Scientist: The target is a head-tail joining protein from a viral metagenome: MSEPAVLELELPLERFNMVAAGLQFVIGRPDTEEWLYLLWDKHFDEVLCRCGDMTARVKCVRVFYDDHIKLNKWRIELGKVIATENWGEANPVDIILESTVLG

The starting binder is a nanobody: DVQLVESGGGLVQPGGSLRLSCAASESGYIIRNVAWYRQGPGEQRELVAVILDSGTTAYADSVKGRFTISRDNAKNMVYLLMSNLRPEDTAVYYCNRQSTGPWGQGTQVTVSS

Co-folded model of the target and the binder:
């Protein structure tokens, strides 16, 4: 009967589109006290990504700290997309192609 | 498996101070990311403070401003300085690299008048 544990993330449009399309598998976050407090020793079932009024709810595979890289040492691994809201006046293929060309 | 070994606990009066130490059981192991946890009588184990290899720290709200986690890389040690201790700080204290174990024996802290 417990509610799923949810990690909420704000994403820029390009990253959000990749997540919502099921094409982003890892999100990084910096080594700060705020992220350490939020992520250390926590279990999450889902990640709720936001960009403006759009949301994408995604399975959380795991969260870990990678001390072998220089930046964004917190790694949030994503699984399948569960649901999106307010995303999709364009189909995901069009959004992905536009994002890939621009970035 | 390398074991982290806790020490420095004891009996102290309210308002008192203690410093706990966390050391590796093997001389070749370098302590990196480490957290202190505590478990009071009949309670679940809870996070107290964490320090990363980068030096970044975080604290539970219940101990913020009273406890300080630190490291001495030359001695390969991590410490928890506990100040202004209260009876509710009474617990067995553990240091560990992650929350899933394995756990050491811990060190008992008892705050009582």
């Amino acid at each position: 009967m417990s509610e799923p544990a949810v990690l909420e993330l704000e994403l820029p449009l390009e990253r959000f589109n990749m997540v919502a399309a099921g094409l982003q598998f890892v999100i990084g976050r910096p080594d700060t006290e705020e992220w350490l407090y939020l992520l250390w020793d926590k279990h999450f079932d889902e990640v709720l990504c936001r960009c403006g009024d759009m949301t994408a709810r995604v399975k959380c595979v795991r969260v870990f700290y990678d001390d072998h890289i220089k930046l964004n040492k917190w790694r949030i691994e994503l699984g399948k997309v569960i649901a999106t809201e307010n995303w999709g006046e364009a189909n995901p293929v069009d959004i992905i192609l536009e994002s890939t060309v621009l970035g | 498996d390398v074991q982290l070994v806790e020490s420095g606990g004891g009996l102290v009066q309210p308002g008192g101070s203690l410093r706990l130490s966390c050391a590796a059981s093997e001389s070749g192991y370098i302590i990196r990311n480490v957290a202190w946890y505590r478990q009071g009588p009949g309670e679940q184990r809870e996070l107290v403070a964490v320090i990363l290899d980068s030096g970044t720290t975080a604290y539970a709200d219940s101990v913020k401003g009273r406890f300080t986690i630190s490291r001495d890389n030359a001695k390969n040690m991590v410490y928890l300085l506990m100040s202004n201790l209260r009876p509710e700080d009474t617990a067995v204290y553990y240091c560990n690299r992650q929350s899933t174990g394995p756990w050491g024996q811990g060190t008992q802290v008892t705050v009582s008048s």

Where do they meet?

Colleague: Target W40 lies against binder N33, A35, Y37, L47, V50 and L52. The site also includes the target's L36, Y37, Y65, W74, T32 and acidic D31, E33, D41 and D67. Numbering is sequential along each chain, not an antibody scheme. All structures and binding effects here are predictions, not experimental findings.

Scientist: Binder R32 forms a salt bridge with target D67, and binder Y59 grazes target Y37. Would R32->I + Y59->L hurt binding?

Colleague: Yes, it's predicted to hurt, with no reliable placement. Isoleucine cannot pair with aspartate, which may matter, though the substitutions aren't separated.

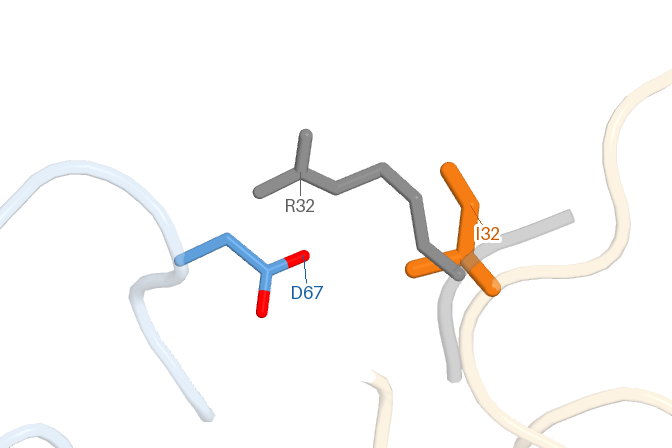
R32->I near target D67, with the old side chain gray, the new one orange and target residues blue. The close-ups each come from a single predicted structure, whose polar contacts are dashed; the description keeps to bonds found in a majority of the models.

Scientist: Binder A35 rests on target W40, S99 hydrogen-bonds to target D41, and Y59 skims target Y37. What's your verdict on A35->S + Y59->V + S99->N?

Colleague: Unfavourable; predicted binding goes down. Those contacts persist and N99 adds a backbone hydrogen bond with D41, but binder Y37 loses its bond to W40, a possible cause.

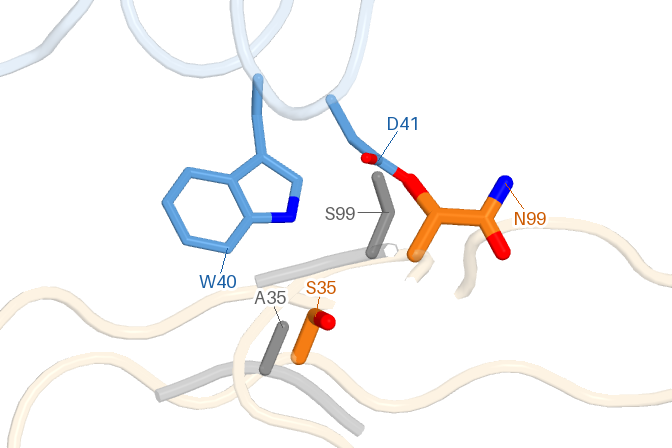
S99->N and A35->S with target W40 and D41.

Scientist: Binder Q98, in CDR3, has no consistent target contact. Does Q98->R raise binding?

Colleague: It doesn't; it lowers predicted binding. Arginine finds no lasting partner either, so the contacts don't explain the drop.

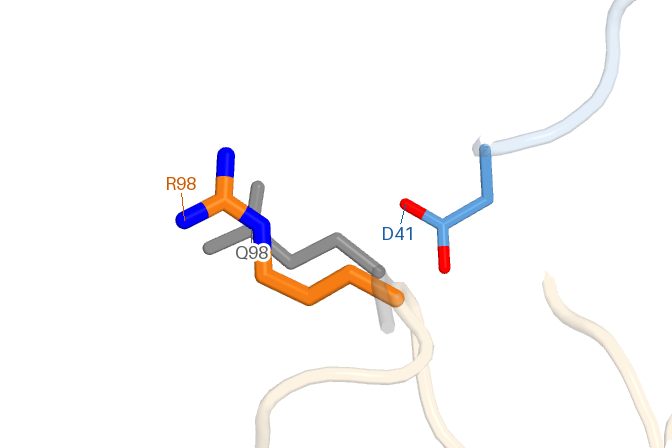
Q98->R with target D41.

Scientist: Binder L52, in CDR2, nestles against target L36, W40 and Y65. Can L52->E out-bind the working design?

Colleague: No, it's predicted to fall far short, with no dependable bound arrangement. Burying a charge in that hydrophobic patch is probably costly.

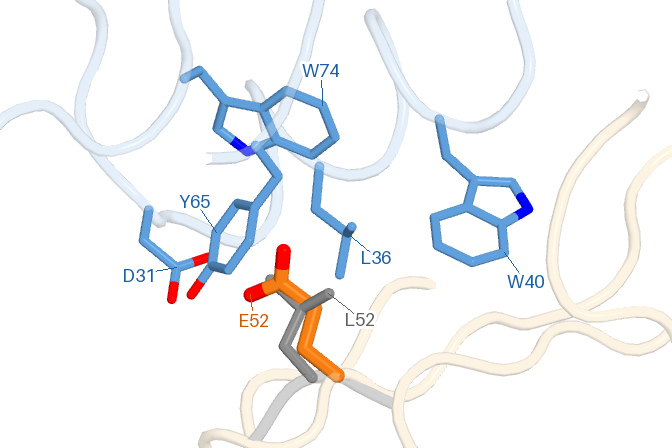
L52->E among target L36, W40 and Y65.

Scientist: Back to binder R32, paired with target D67, and Y59, brushing target Y37. Would R32->N + Y59->F hurt?

Colleague: No, likely no real effect in the model, so the starting design stays. N32 hydrogen-bonds to D67, binder D53 bonds to target Y65, and binder K64 pairs with target E33. These may offset the lost salt bridge.

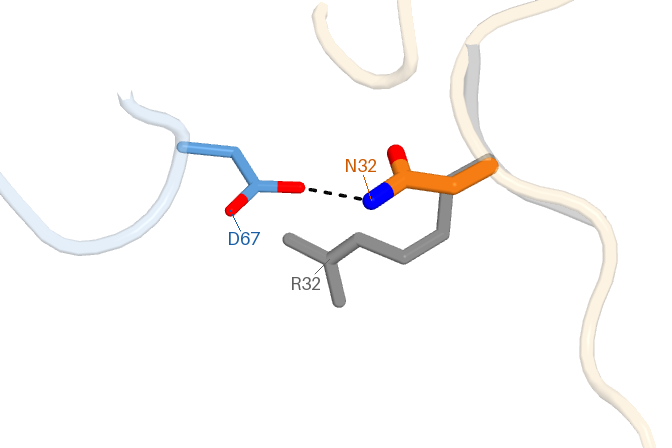
R32->N beside target D67.

Scientist: Binder L52 sits against target L36, W40 and Y65, while binder R97 just reaches W40. Your verdict on L52->Y + R97->G?

Colleague: Strongly unfavourable; computed binding drops sharply, and the placement is uncertain. Tyrosine may crowd the patch, or glycine may loosen CDR3.

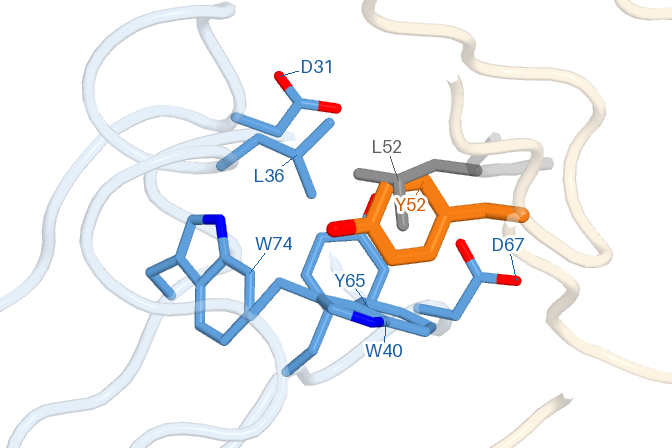
L52->Y among target L36, W40, Y65 and W74.

Scientist: Binder T56, in CDR2, hydrogen-bonds to target D31 and touches target T32, E33 and L36. Say whether T56->Y raises binding.

Colleague: It doesn't; it greatly lowers predicted binding, and no convincing complex emerges. The ring is probably too bulky here.

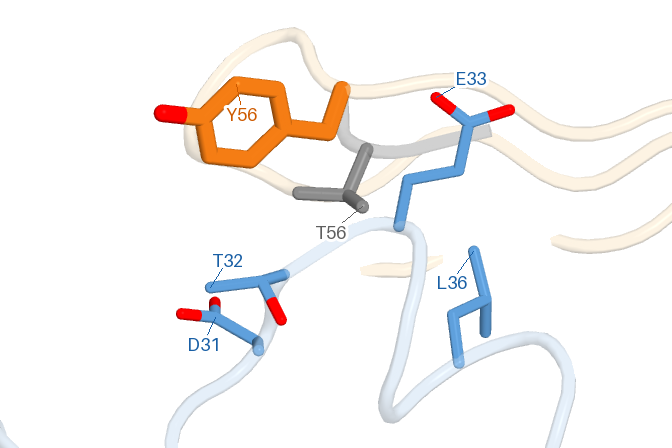
T56->Y with target D31, T32, E33 and L36.

Scientist: Binder R32 pairs with target D67, T57 grazes target E33 and L36, and R97 grazes target W40. Can R32->Y + T57->N + R97->H beat the working design?

Colleague: No, it's expected to fall short. N57 and H97 keep the faint contacts, but Y32 lets go of D67. That loss may outweigh a new salt bridge between binder K64 and target E33.

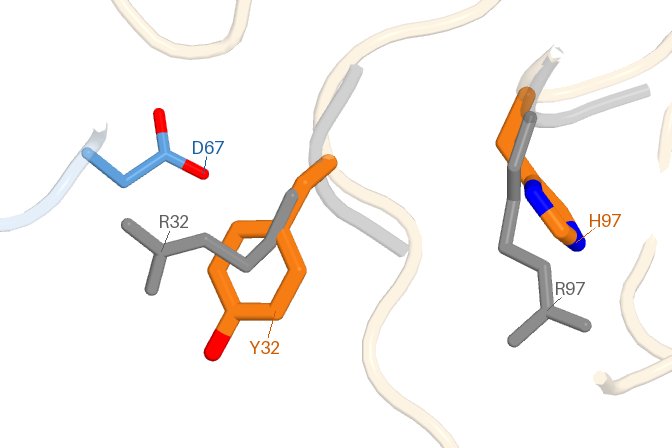
R32->Y and R97->H with target D67.

Scientist: Binder N33, in CDR1, leans on target W40 and Y65. Would N33->S hurt?

Colleague: No, it's predicted to help, actually, and joins the working design. Serine leaves W40, keeps Y65 and hydrogen-bonds with target D67, including through backbone. Binder R32 reaches target H68, and binder D53 bonds to Y65. These gains seem to outweigh D53 approaching the like-charged target D31 and binder T56 losing a bond to D31.

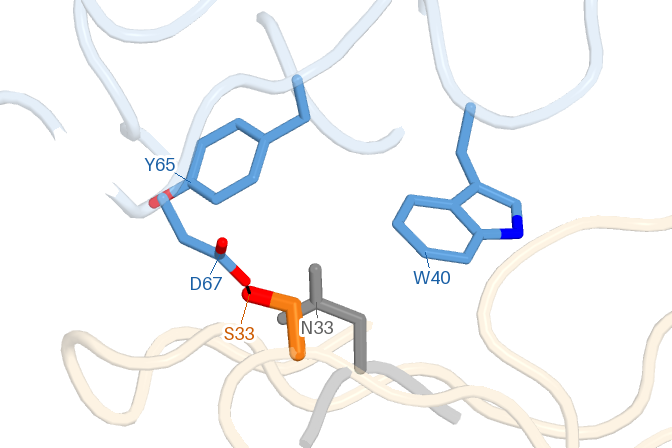
N33->S with target W40, Y65 and D67.

Scientist: Binder A35 lies against target W40. What verdict would you give A35->P?

Colleague: Very unfavourable; predicted binding plunges, with no trustworthy docking. Proline lacks a backbone amide hydrogen and may distort the strand supporting W40.

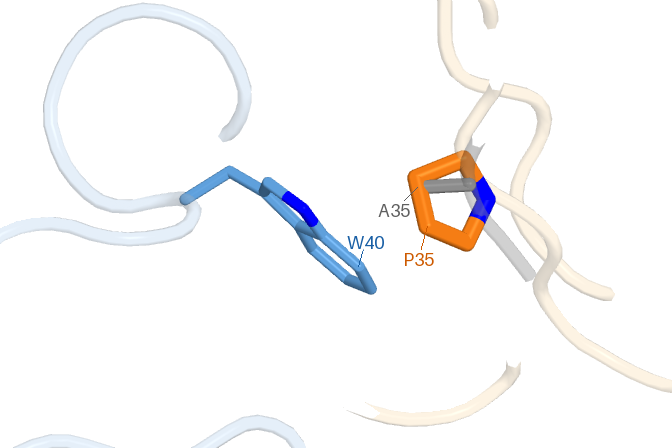
A35->P beside target W40.

Scientist: Binder S33 contacts target Y65 and D67. Binder V50 and L52 both meet target L36 and W40, with L52 also reaching target D31 and Y65. Does S33->I + V50->W + L52->I raise binding?

Colleague: It doesn't; modelled binding falls steeply and the geometry is unresolved. Tryptophan may overfill the interface, and I33 lacks serine's hydroxyl, but no single substitution can be blamed.

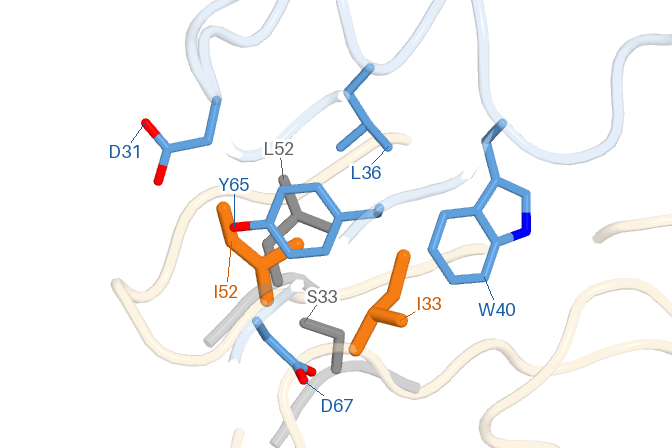
L52->I and S33->I, laid onto the earlier design's pose, with target L36, W40, Y65 and D67.

Scientist: In CDR2, binder D53 bonds to target Y65 and pairs with target K73, but sits near the target's acidic D31 and D67. Binder A58 touches target L36 and Y37. Can D53->S + A58->M out-bind the working design?

Colleague: Yes, it's predicted to, and both carry forward. S53 hydrogen-bonds to D67, while M58 keeps alanine's contacts and extends to target W40. Binder T56 trades a bond to D31's backbone for another to that residue, and binder S33 loses its Y65 contact and backbone bond with D67. Less repulsion and fuller packing could both contribute.

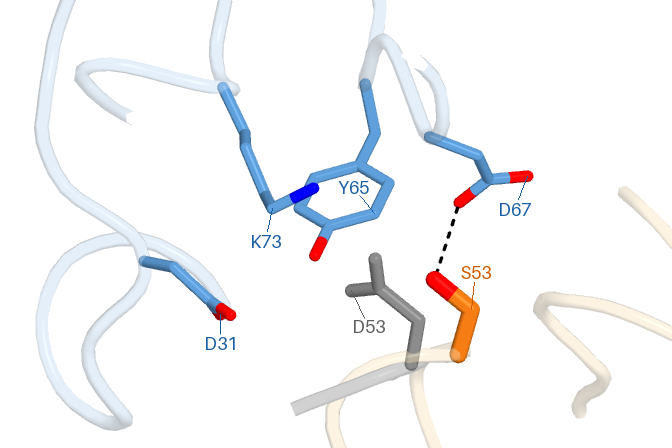
D53->S with target D31, Y65, D67 and K73.

Scientist: Binder S54 hydrogen-bonds to target D31, M58 covers target L36, Y37 and W40, and R97 brushes W40. Would S54->D + M58->S + R97->F hurt?

Colleague: Yes, it's predicted to hurt badly, leaving no credible placement. Aspartate may repel D31 and serine may leave a gap, though phenylalanine could also contribute.

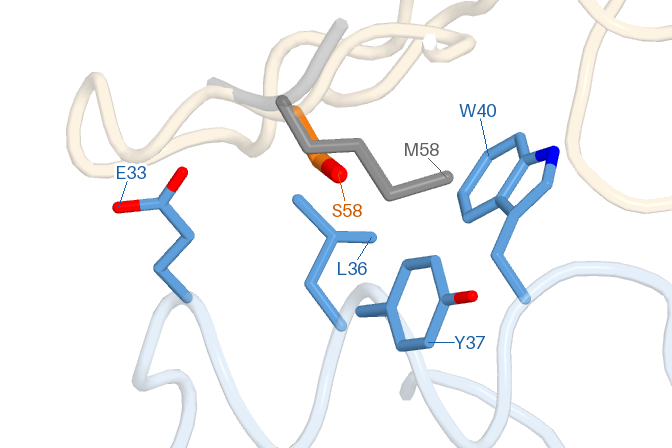
M58->S with target E33, L36, Y37 and W40.

Scientist: Binder S33 and S53 both hydrogen-bond to target D67, and L52 meets target L36, W40 and Y65. Your verdict on S33->T + L52->A + S53->N?

Colleague: Unfavourable; expected binding goes down. T33 keeps D67 and gains W40 and Y65, but A52 and N53 make only glancing contacts. Binder V50 also loses L36, and binder M58 loses W40, suggesting a hollowed hydrophobic centre.

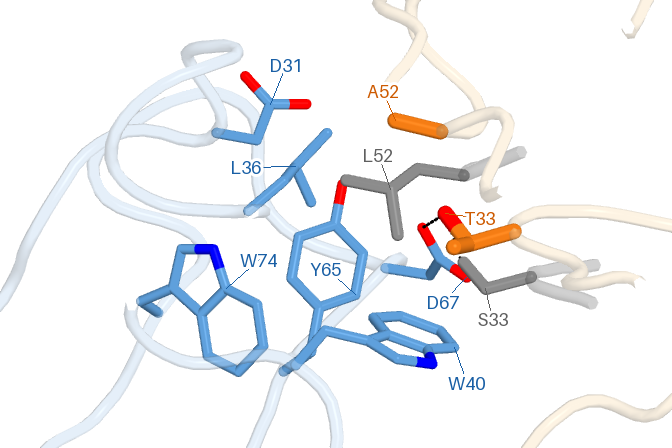
S33->T and L52->A with target L36, W40, Y65 and D67.

Scientist: Binder I31 has no lasting target contact, S33 bonds to target D67, and T56 bonds to target D31 while touching target T32 and E33. Say whether I31->L + S33->N + T56->I raises binding.

Colleague: It does in the prediction, and this becomes the working design. L31 still has no steady partner, the restored N33 returns to target W40 and Y65, and I56 rests against D31 and E33. Binder R32 leaves target H68 and regains its salt bridge with D67. Packing and charge pairing may explain the gain, but the credit can't be divided.

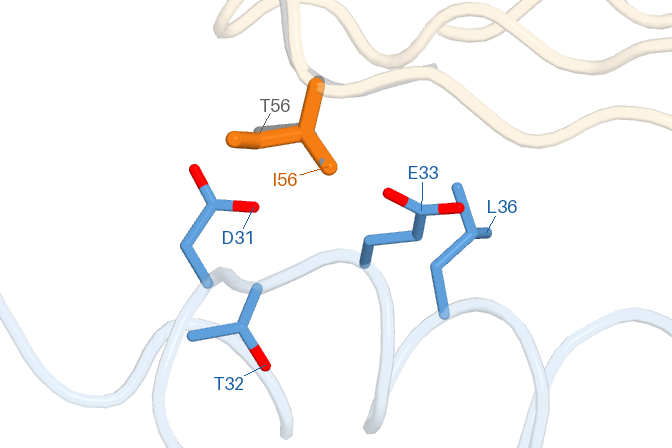
T56->I with target D31, T32, E33 and L36.

Scientist: Binder I56 lies against target D31 and E33. Can I56->V out-bind the working design?

Colleague: No, it's a predicted tie, so isoleucine stays. Valine keeps both contacts and adds target T32; either compact, branched side chain apparently fits.

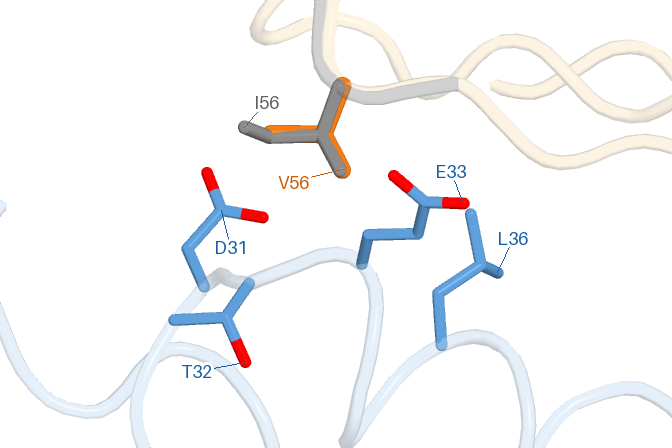
I56->V with target D31, T32, E33 and L36.

Scientist: Which design comes out best overall?

Colleague: The one carrying I31->L + D53->S + T56->I + A58->M, with a confidently modelled interface and far better predicted binding than the start: DVQLVESGGGLVQPGGSLRLSCAASESGYILRNVAWYRQGPGEQRELVAVILSSGITMYADSVKGRFTISRDNAKNMVYLLMSNLRPEDTAVYYCNRQSTGPWGQGTQVTVSS

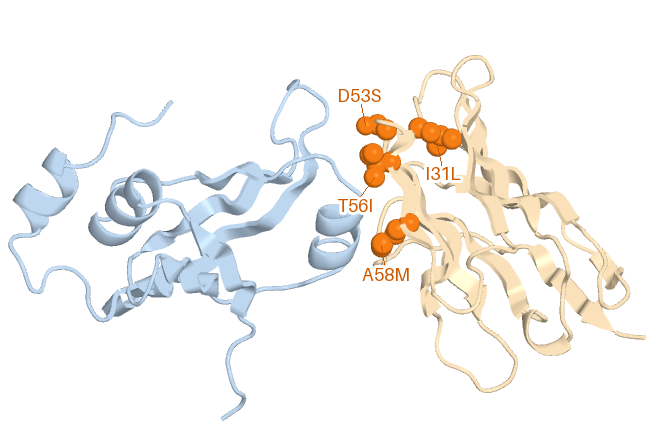
The final complex, with the target pale blue, the binder pale orange and side chains that differ from the start as orange spheres.

Scientist: What does this target want from a binder?

Colleague: The predictions favour a snug hydrophobic surface around target L36, W40 and Y65, supplied by binder A35, L47, V50, L52 and M58. Around it, they favour polar partners for the target's acids: binder Y37 and S99 for D41, binder S54 for D31, and binder R32, or perhaps asparagine, for D67.

On the binder, position 33 suits asparagine or serine depending on its neighbours, and 56 suits isoleucine or valine. Neutral serine at 53 is favoured together with methionine at 58.

The clearest things to avoid are glutamate at 52, proline at 35 and tyrosine at 56, followed by arginine at 98. Combined substitutions also caution, less conclusively, against resizing L52, enlarging V50, putting serine at 58 or placing an acid at 54.